Scientist: The target is a YCII-related domain-containing protein from Actinomycetes, possibly a single domain of it: MEYVVFYATDPTTAARIPEIYPRHREYLDAFAAEGGLLGIGPFDDPASNGSMAVFSSRERAEQFIARDPFVLEGIAHPSDIREWDALNYR

The starting design is a 93-residue minibinder: SSPEEQLRVLEQLLAVAKELEQHPEVEPFVRALQETSREGVRRLRGPEGRATAFTLALAIDIARMIAGFFRPLEELARRLRELADRLERAAAS

Co-folded model of the target and the binder:
């Protein structure tokens, strides 16, 4: 079972993405080093389609959202955590 | 070599950023690309002889952001995606 969060890009703060991104990337790398972040990234046309992240547990998803600089600075707005019971063909 | 390819790509990213300066809608992203790429070049040419993994990751990610957020810049977006892919390969080797 994977846990998925979708993020909407905030059009009023998007110009600040490059300012905040180093903190966000550092946070991603540190969080991922502790395990439980399976993937994260933007969709094509992120202004319209946003981004998503995939976690191995609900708890890790909750912890991630709580301190993500993009959430704290109002850059990205998380959805509810969705359960995704995917087949894996890799 | 990997450091020599990293330097070549970062210099090409700076050349693309220069062309992007004529597009004010991308200004904050272009500034960040320039700052990050210049830091990478400085480290590669300086006594360290290498850029940090974090600096290379930022340059890759910012180049891809410009390409994704500003699609009407089609040829420049394609160029940025190609350069980001090259830098990622050079950073991994």

Where do they meet?

Colleague: The site combines a helical stretch, including target Ile17, Pro18, Tyr21, Pro22 and Arg25, with an acidic loop carrying target Asp44 and Asp45. All the structures and binding outcomes here are computed, not measured.

Binder helix 2 sets Phe29 against target Ile17 and Pro18. On binder helix 3, Phe54, Leu58 and Met65 cover the stretch from target Tyr21 to Glu26, while binder Asp61 hydrogen-bonds to target Tyr21 and forms a salt bridge with target Arg25. Further along that helix, binder Phe69 meets target Thr9, Ile17, Pro46 and Ala47. In the following loop, binder Arg71 pairs with target Asp45.

Scientist: What does Phe54Tyr + Leu58Ala + Arg71Asp do to the binder?

Colleague: It ranks far lower than the start, which remains the incumbent, our best design so far. No reliable bound arrangement emerges, so explanations are inferences. Alanine would give up leucine's reach toward target Tyr21, Pro22 and Arg25, and aspartate would face a like charge at target Asp45.

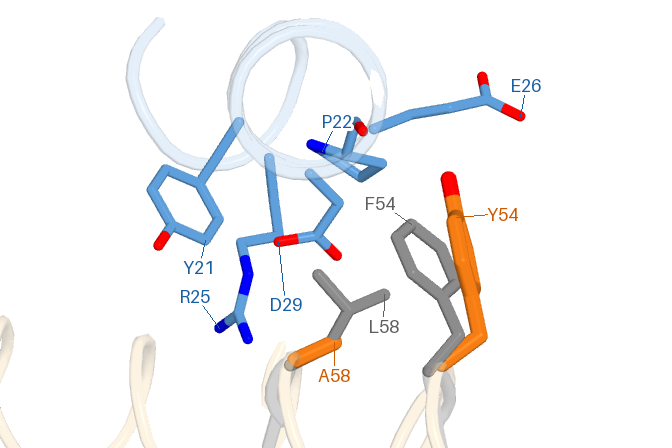
Phe54Tyr and Leu58Ala near target Tyr21, Pro22, Arg25 and Glu26, with old side chains gray, new ones orange and target residues blue. These views use one predicted model apiece and draw its polar contacts as dashes; a bond that most other predictions lack is treated as absent in the text.

Scientist: What about Val26Ala + Ile62Tyr + Gly68Arg?

Colleague: The modelled interaction gets stronger, and this becomes the incumbent. On binder helix 3, Ile62 has no lasting contact, whereas tyrosine lies against target Pro18 and Tyr21 and hydrogen-bonds to that proline's backbone. Binder Gly68 only grazes the target, but arginine rests on target Pro46. Binder position 26 stays out of contact. The added packing plausibly helps, though no single mutation can take the credit.

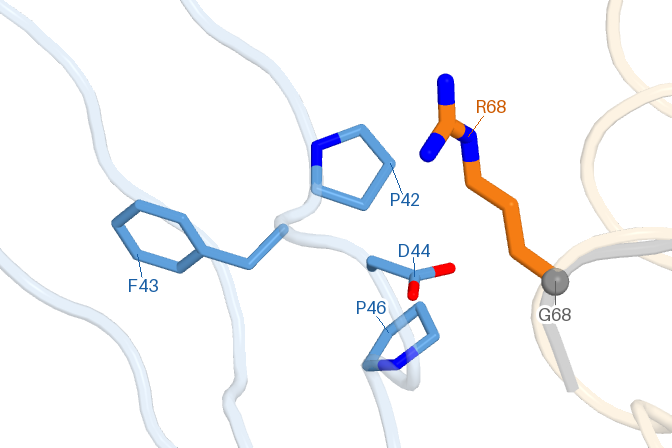
Gly68Arg with target Pro42, Phe43, Asp44 and Pro46.

Scientist: How does Lys18Arg + Ser37Thr + Arg43Gln fare?

Colleague: It ranks about the same and is not kept. These are fairly conservative substitutions in binder helices 1 and 2, and none engages the target before or after.

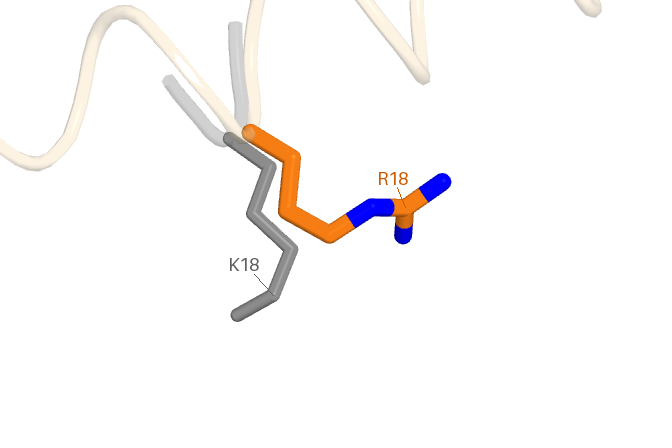
Lys18Arg on the binder, with no target residue near enough to draw.

Scientist: And Arg31Val + Ala59Val + Leu76His?

Colleague: This trial ranks higher, so all three mutations carry forward. They sit in binder helices 2, 3 and 4 respectively, and neither the old nor the new side chains hold a contact with the target. The contacts do not explain the gain.

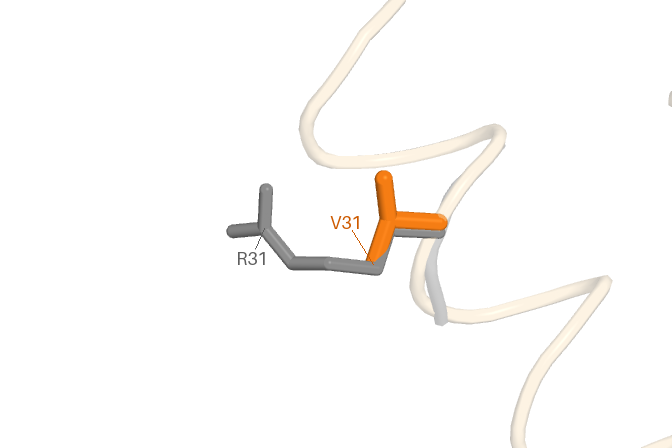
Arg31Val on the binder, with no target residue in drawing range.

Scientist: What happens with Tyr62Ala + Arg68Ala + Phe69Met?

Colleague: The modelled interaction gets much weaker, and the incumbent stays. The variant cannot be placed with confidence. Alanine could not supply binder Tyr62's hydrogen bond and ring packing, or match binder Arg68's reach over target Pro42 and Pro46. Methionine also removes the ring beside target Ile17, so helix 3 probably loses several supports at once.

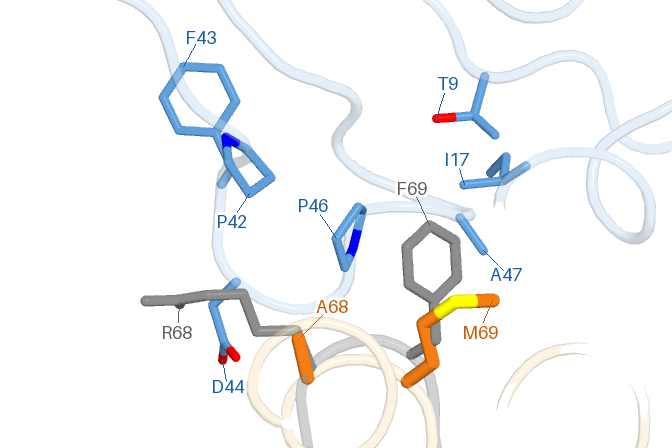
Phe69Met and Arg68Ala with target Thr9, Ile17, Pro42, Pro46 and Ala47.

Scientist: How about Pro28Trp + Phe29Met + Leu58Phe?

Colleague: It ranks far lower and is dropped, with no trustworthy model of the complex. In the incumbent, binder Pro28 skims target Ala15 and Pro18, and binder Leu58 fits against target Tyr21 and Pro22. Large rings may crowd those spots, while methionine may cover target Ile17 less well than binder Phe29 does.

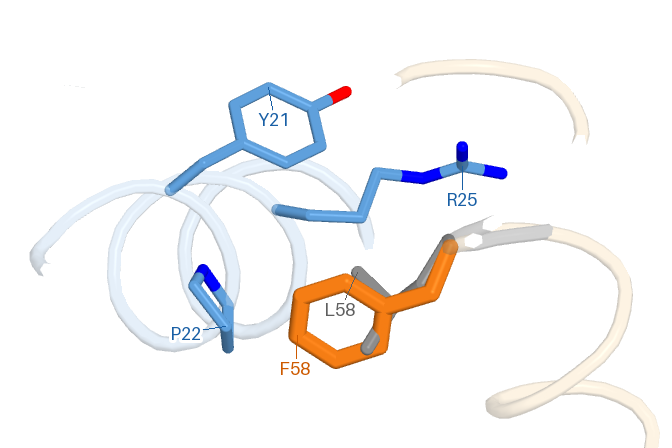
Leu58Phe with target Tyr21, Pro22 and Arg25.

Scientist: And Pro28Val + Phe29Leu + Leu58Met, at the same positions?

Colleague: That also ranks far below the incumbent. Binder Val28 touches target Pro18, but binder Leu29 keeps only that proline and loses target Ile17. Binder Met58 extends to target Arg25, while binder Phe54 loses its contact there. The new contacts may be poor substitutes for the aromatic packing they replace.

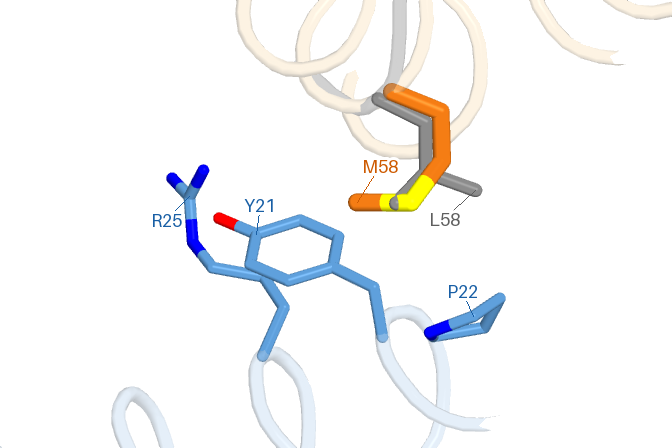
Leu58Met beside target Tyr21, Pro22 and Arg25.

Scientist: What comes of Phe29Asn + Phe69Tyr + Arg71Glu?

Colleague: A much weaker modelled interaction, so nothing is kept. The binding geometry is uncertain, but the incumbent's Arg71 forms salt bridges with target Asp44 and Asp45, which glutamate would likely repel. The other mutations bring polar groups toward the nonpolar target Ile17, where they could shed water without finding a hydrogen-bond partner.

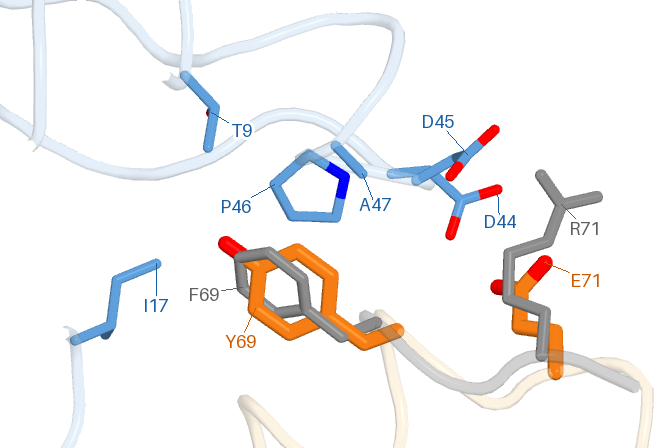
Phe69Tyr and Arg71Glu with target Ile17, Asp44, Asp45 and Pro46.

Scientist: Where does Leu58Met + Tyr62Ile + Phe69Trp land?

Colleague: It ranks lower, leaving the incumbent in place. Binder Trp69 adds target Ala14 to its neighbours, and binder Met58 again reaches target Arg25 as binder Phe54 lets go of it. Binder Ile62, however, loses tyrosine's hydrogen bond and its packing against target Pro18 and Tyr21. Those losses may outweigh the larger ring's extra coverage.

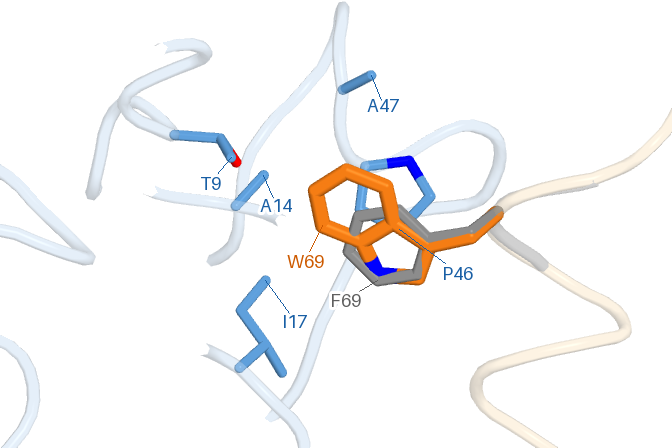
Phe69Trp among target Thr9, Ala14, Ile17, Pro46 and Ala47.

Scientist: What is the result for Ala32Lys + Met65Tyr + Arg68Glu?

Colleague: The modelled interaction becomes far weaker, and the set is discarded. Binder Lys32 makes fuller contact with target Pro18 than alanine does, but binder Tyr65 loses target Tyr21, and binder Glu68 leaves target Pro42 and Pro46. Packing also disappears between binder Phe69 and target Ile17, and between binder Arg71 and target Asp45. A bulky ring, or negative charge near the acidic loop, may unsettle this end of helix 3.

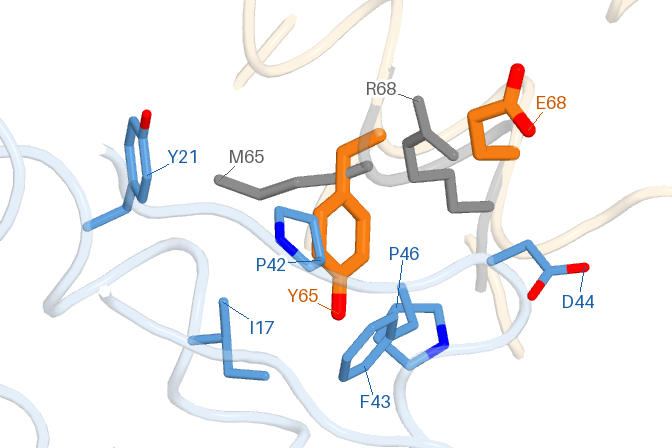
Arg68Glu and Met65Tyr with target Ile17, Tyr21, Pro42, Asp44 and Pro46.

Scientist: How does Ala53Lys + Pro72Glu + Glu74Arg compare?

Colleague: It ranks higher and takes over as the incumbent. The positions lie in binder helix 3, the following loop and helix 4, with no persistent target contact in either design. Altered overall charge or loop flexibility could matter, but the contacts offer no explanation.

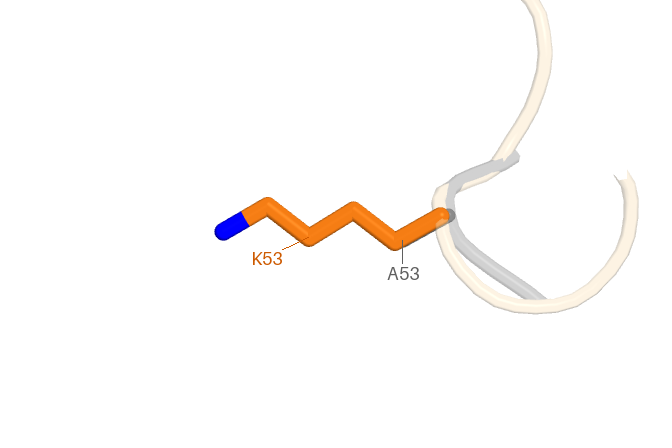
Ala53Lys on the binder, with no target residue close enough to show.

Scientist: What about Phe29Leu + Asp61Tyr + Arg68Pro?

Colleague: This one ranks far lower and is set aside. No dependable placement is predicted. Tyrosine cannot reproduce binder Asp61's salt bridge to target Arg25 and may crowd target Tyr21. Proline could also distort helix 3, and leucine offers target Ile17 less surface than phenylalanine.

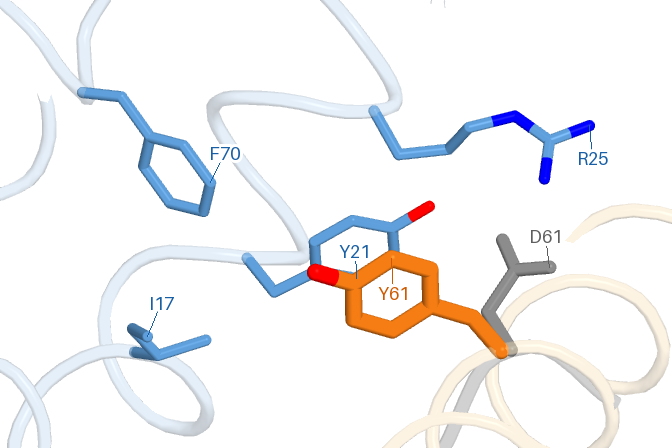
Asp61Tyr with target Ile17, Tyr21, Arg25 and Phe70.

Scientist: And Ala57Val + Tyr62Phe + Arg68Val?

Colleague: The ranking is essentially unchanged, so the incumbent stands. Binder Val57 leans on target Arg25, which alanine only brushes. Binder Phe62 keeps the ring packing without the hydrogen bond. Binder Val68 loses target Pro42, retains target Pro46 and gains a backbone-to-backbone hydrogen bond with target Asp45. Binder Met65 and Phe69 lose target Ile17 and Ala47, respectively. Gains and losses may cancel, and the ring at binder position 62 may matter more than its hydroxyl.

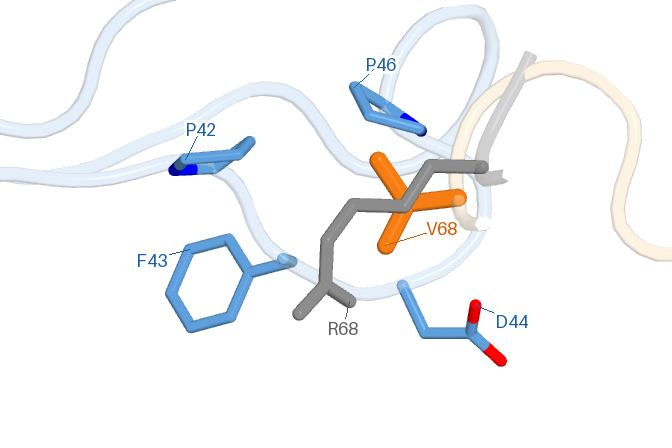
Arg68Val beside target Pro42, Phe43, Asp44 and Pro46.

Scientist: What does Phe29Trp + Val31Arg + Arg68Gly give?

Colleague: The modelled interaction stays about level, and the mutations are not adopted. Binder Trp29 keeps target Ile17 and Pro18 and adds target Ala14 and Ala15. Binder Gly68 trades packing on the prolines for a backbone hydrogen bond with target Asp45, while binder position 31 remains out of contact. Elsewhere, binder Arg81 pairs with target Asp44 and binder Leu58 reaches target Arg25, but binder Pro28 and Met65 each lose some packing. This looks like another even exchange.

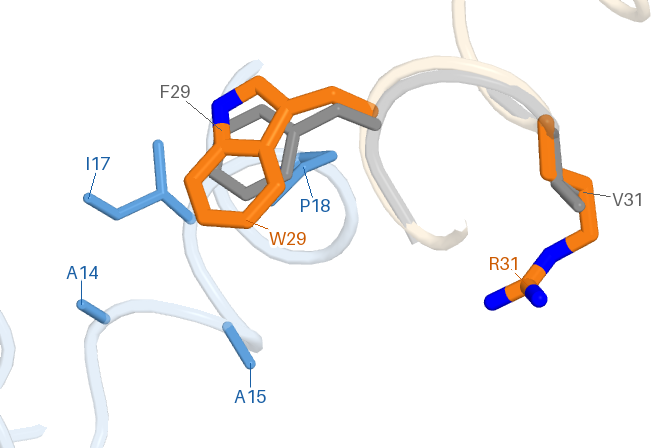
Phe29Trp and Val31Arg with target Ala14, Ala15, Ile17 and Pro18.

Scientist: How does Phe29Tyr + Asp61Trp + Arg68Trp do?

Colleague: It ranks far below the incumbent and has no convincing bound structure. Tryptophan would replace binder Asp61's compact polar links to target Tyr21 and Arg25 with uncharged bulk. That is a plausible cause, though the added hydroxyl near target Ile17 or the large ring near target Pro46 could contribute.

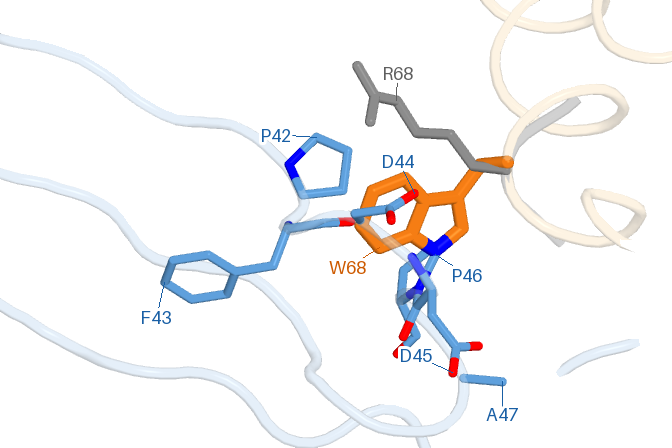
Arg68Trp with the target segment from Pro42 to Ala47.

Scientist: What about Asp61Leu + Tyr62Glu + Phe69Tyr?

Colleague: The modelled interaction is much weaker, so none carries forward. With the placement unresolved, only the old contacts guide us. Leucine is near aspartate in size but cannot make its hydrogen bond or salt bridge. Glutamate puts charge where a ring covers target Pro18 and Tyr21, and binder Tyr69 adds a hydroxyl in mostly nonpolar surroundings.

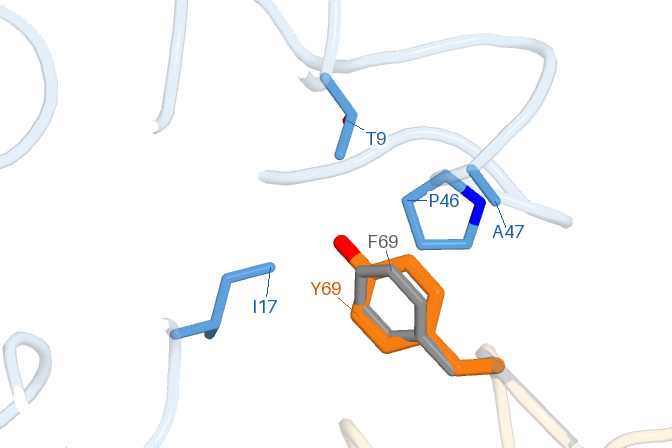
Phe69Tyr with target Thr9, Ile17, Pro46 and Ala47.

Scientist: And Phe54Tyr + Arg68Asp + Phe69Arg?

Colleague: This trial ranks far lower, and the incumbent holds. The complex is too uncertain to read, but binder Asp68 would bring negative charge toward the acidic loop, and binder Arg69 would put a charge between target Ile17 and Pro46. Any effect of tyrosine over target Pro22, Arg25 and Glu26 cannot be separated out.

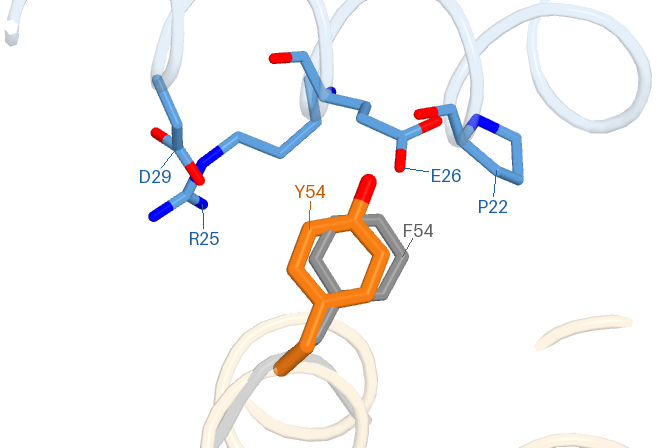
Phe54Tyr with target Pro22, Arg25, Glu26 and Asp29.

Scientist: What happens with Phe29Tyr + Asp61Met + Arg71His?

Colleague: The modelled interaction weakens sharply, and the variant is dropped. It finds no clear position on the target. Methionine cannot form a salt bridge with target Arg25, and mostly neutral histidine is a poor stand-in for arginine at target Asp44 and Asp45. Both charged anchors are probably lost, obscuring any effect of binder Tyr29.

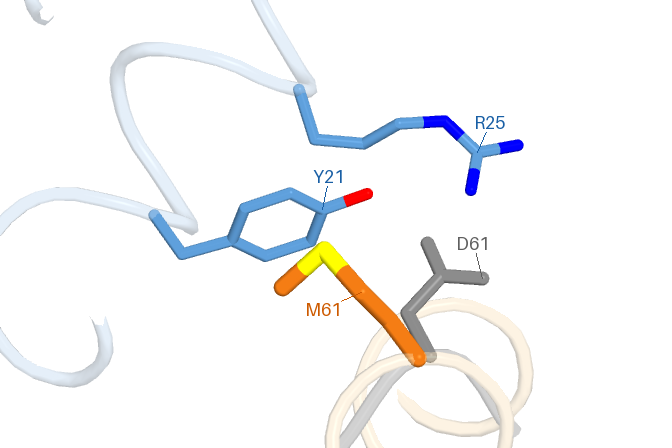
Asp61Met beside target Tyr21 and Arg25.

Scientist: How does Ala57Glu + Tyr62Leu + Phe69Met fare?

Colleague: It ranks lower and is not kept. Binder Glu57 gains a salt bridge to target Arg25 but sits close to the like charge of target Asp29. Binder Leu62 merely grazes target Pro18, without tyrosine's hydrogen bond, and binder Met69 retains only target Pro46. The new charge pair apparently cannot make up for the lost rings.

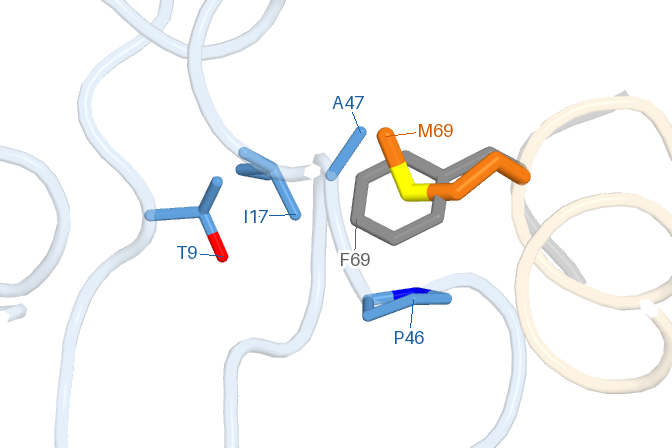
Phe69Met among target Thr9, Ile17, Pro46 and Ala47.

Scientist: Which design is best overall?

Colleague: The incumbent carrying Val26Ala + Ile62Tyr + Gly68Arg, then Arg31Val + Ala59Val + Leu76His, then Ala53Lys + Pro72Glu + Glu74Arg. It ranks far higher than the start, and its interface is predicted with confidence.

Its sequence is: SSPEEQLRVLEQLLAVAKELEQHPEAEPFVVALQETSREGVRRLRGPEGRATKFTLALVIDYARMIARFFRELREHARRLRELADRLERAAAS

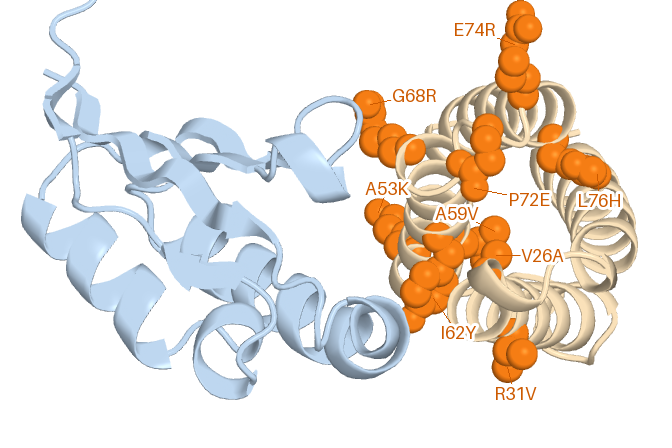
The whole final complex, with the target pale blue, the binder pale orange and side chains that differ from the start as orange spheres.

Scientist: So what does this target want from a binder?

Colleague: The predictions favor broad nonpolar packing supported by complementary charges. On the binder, that means aromatic rings at position 29 for target Ile17 and Pro18, at position 62 for target Pro18 and Tyr21, and at position 69 for target Thr9, Ile17, Pro46 and Ala47. The best design uses phenylalanine, tyrosine and phenylalanine, though binder Trp29 and Phe62 each appear in a variant that ranks about level. Binder Phe54, Leu58 and Met65 complete the cover of the target's helical stretch.

The favored charges are binder Asp61, facing target Tyr21 and Arg25, and binder Arg71, facing target Asp44 and Asp45. Binder position 68 seems more tolerant, with arginine, valine and glycine all found in comparably ranked designs. Positions outside the interface also deserve attention, since two sets of mutations there rank higher.

The predictions disfavor combinations that replace binder Asp61, put acidic side chains at binder positions 68 or 71, or strip the rings from binder positions 29, 62 or 69. Because the mutations always come in groups, each of these preferences remains an inference.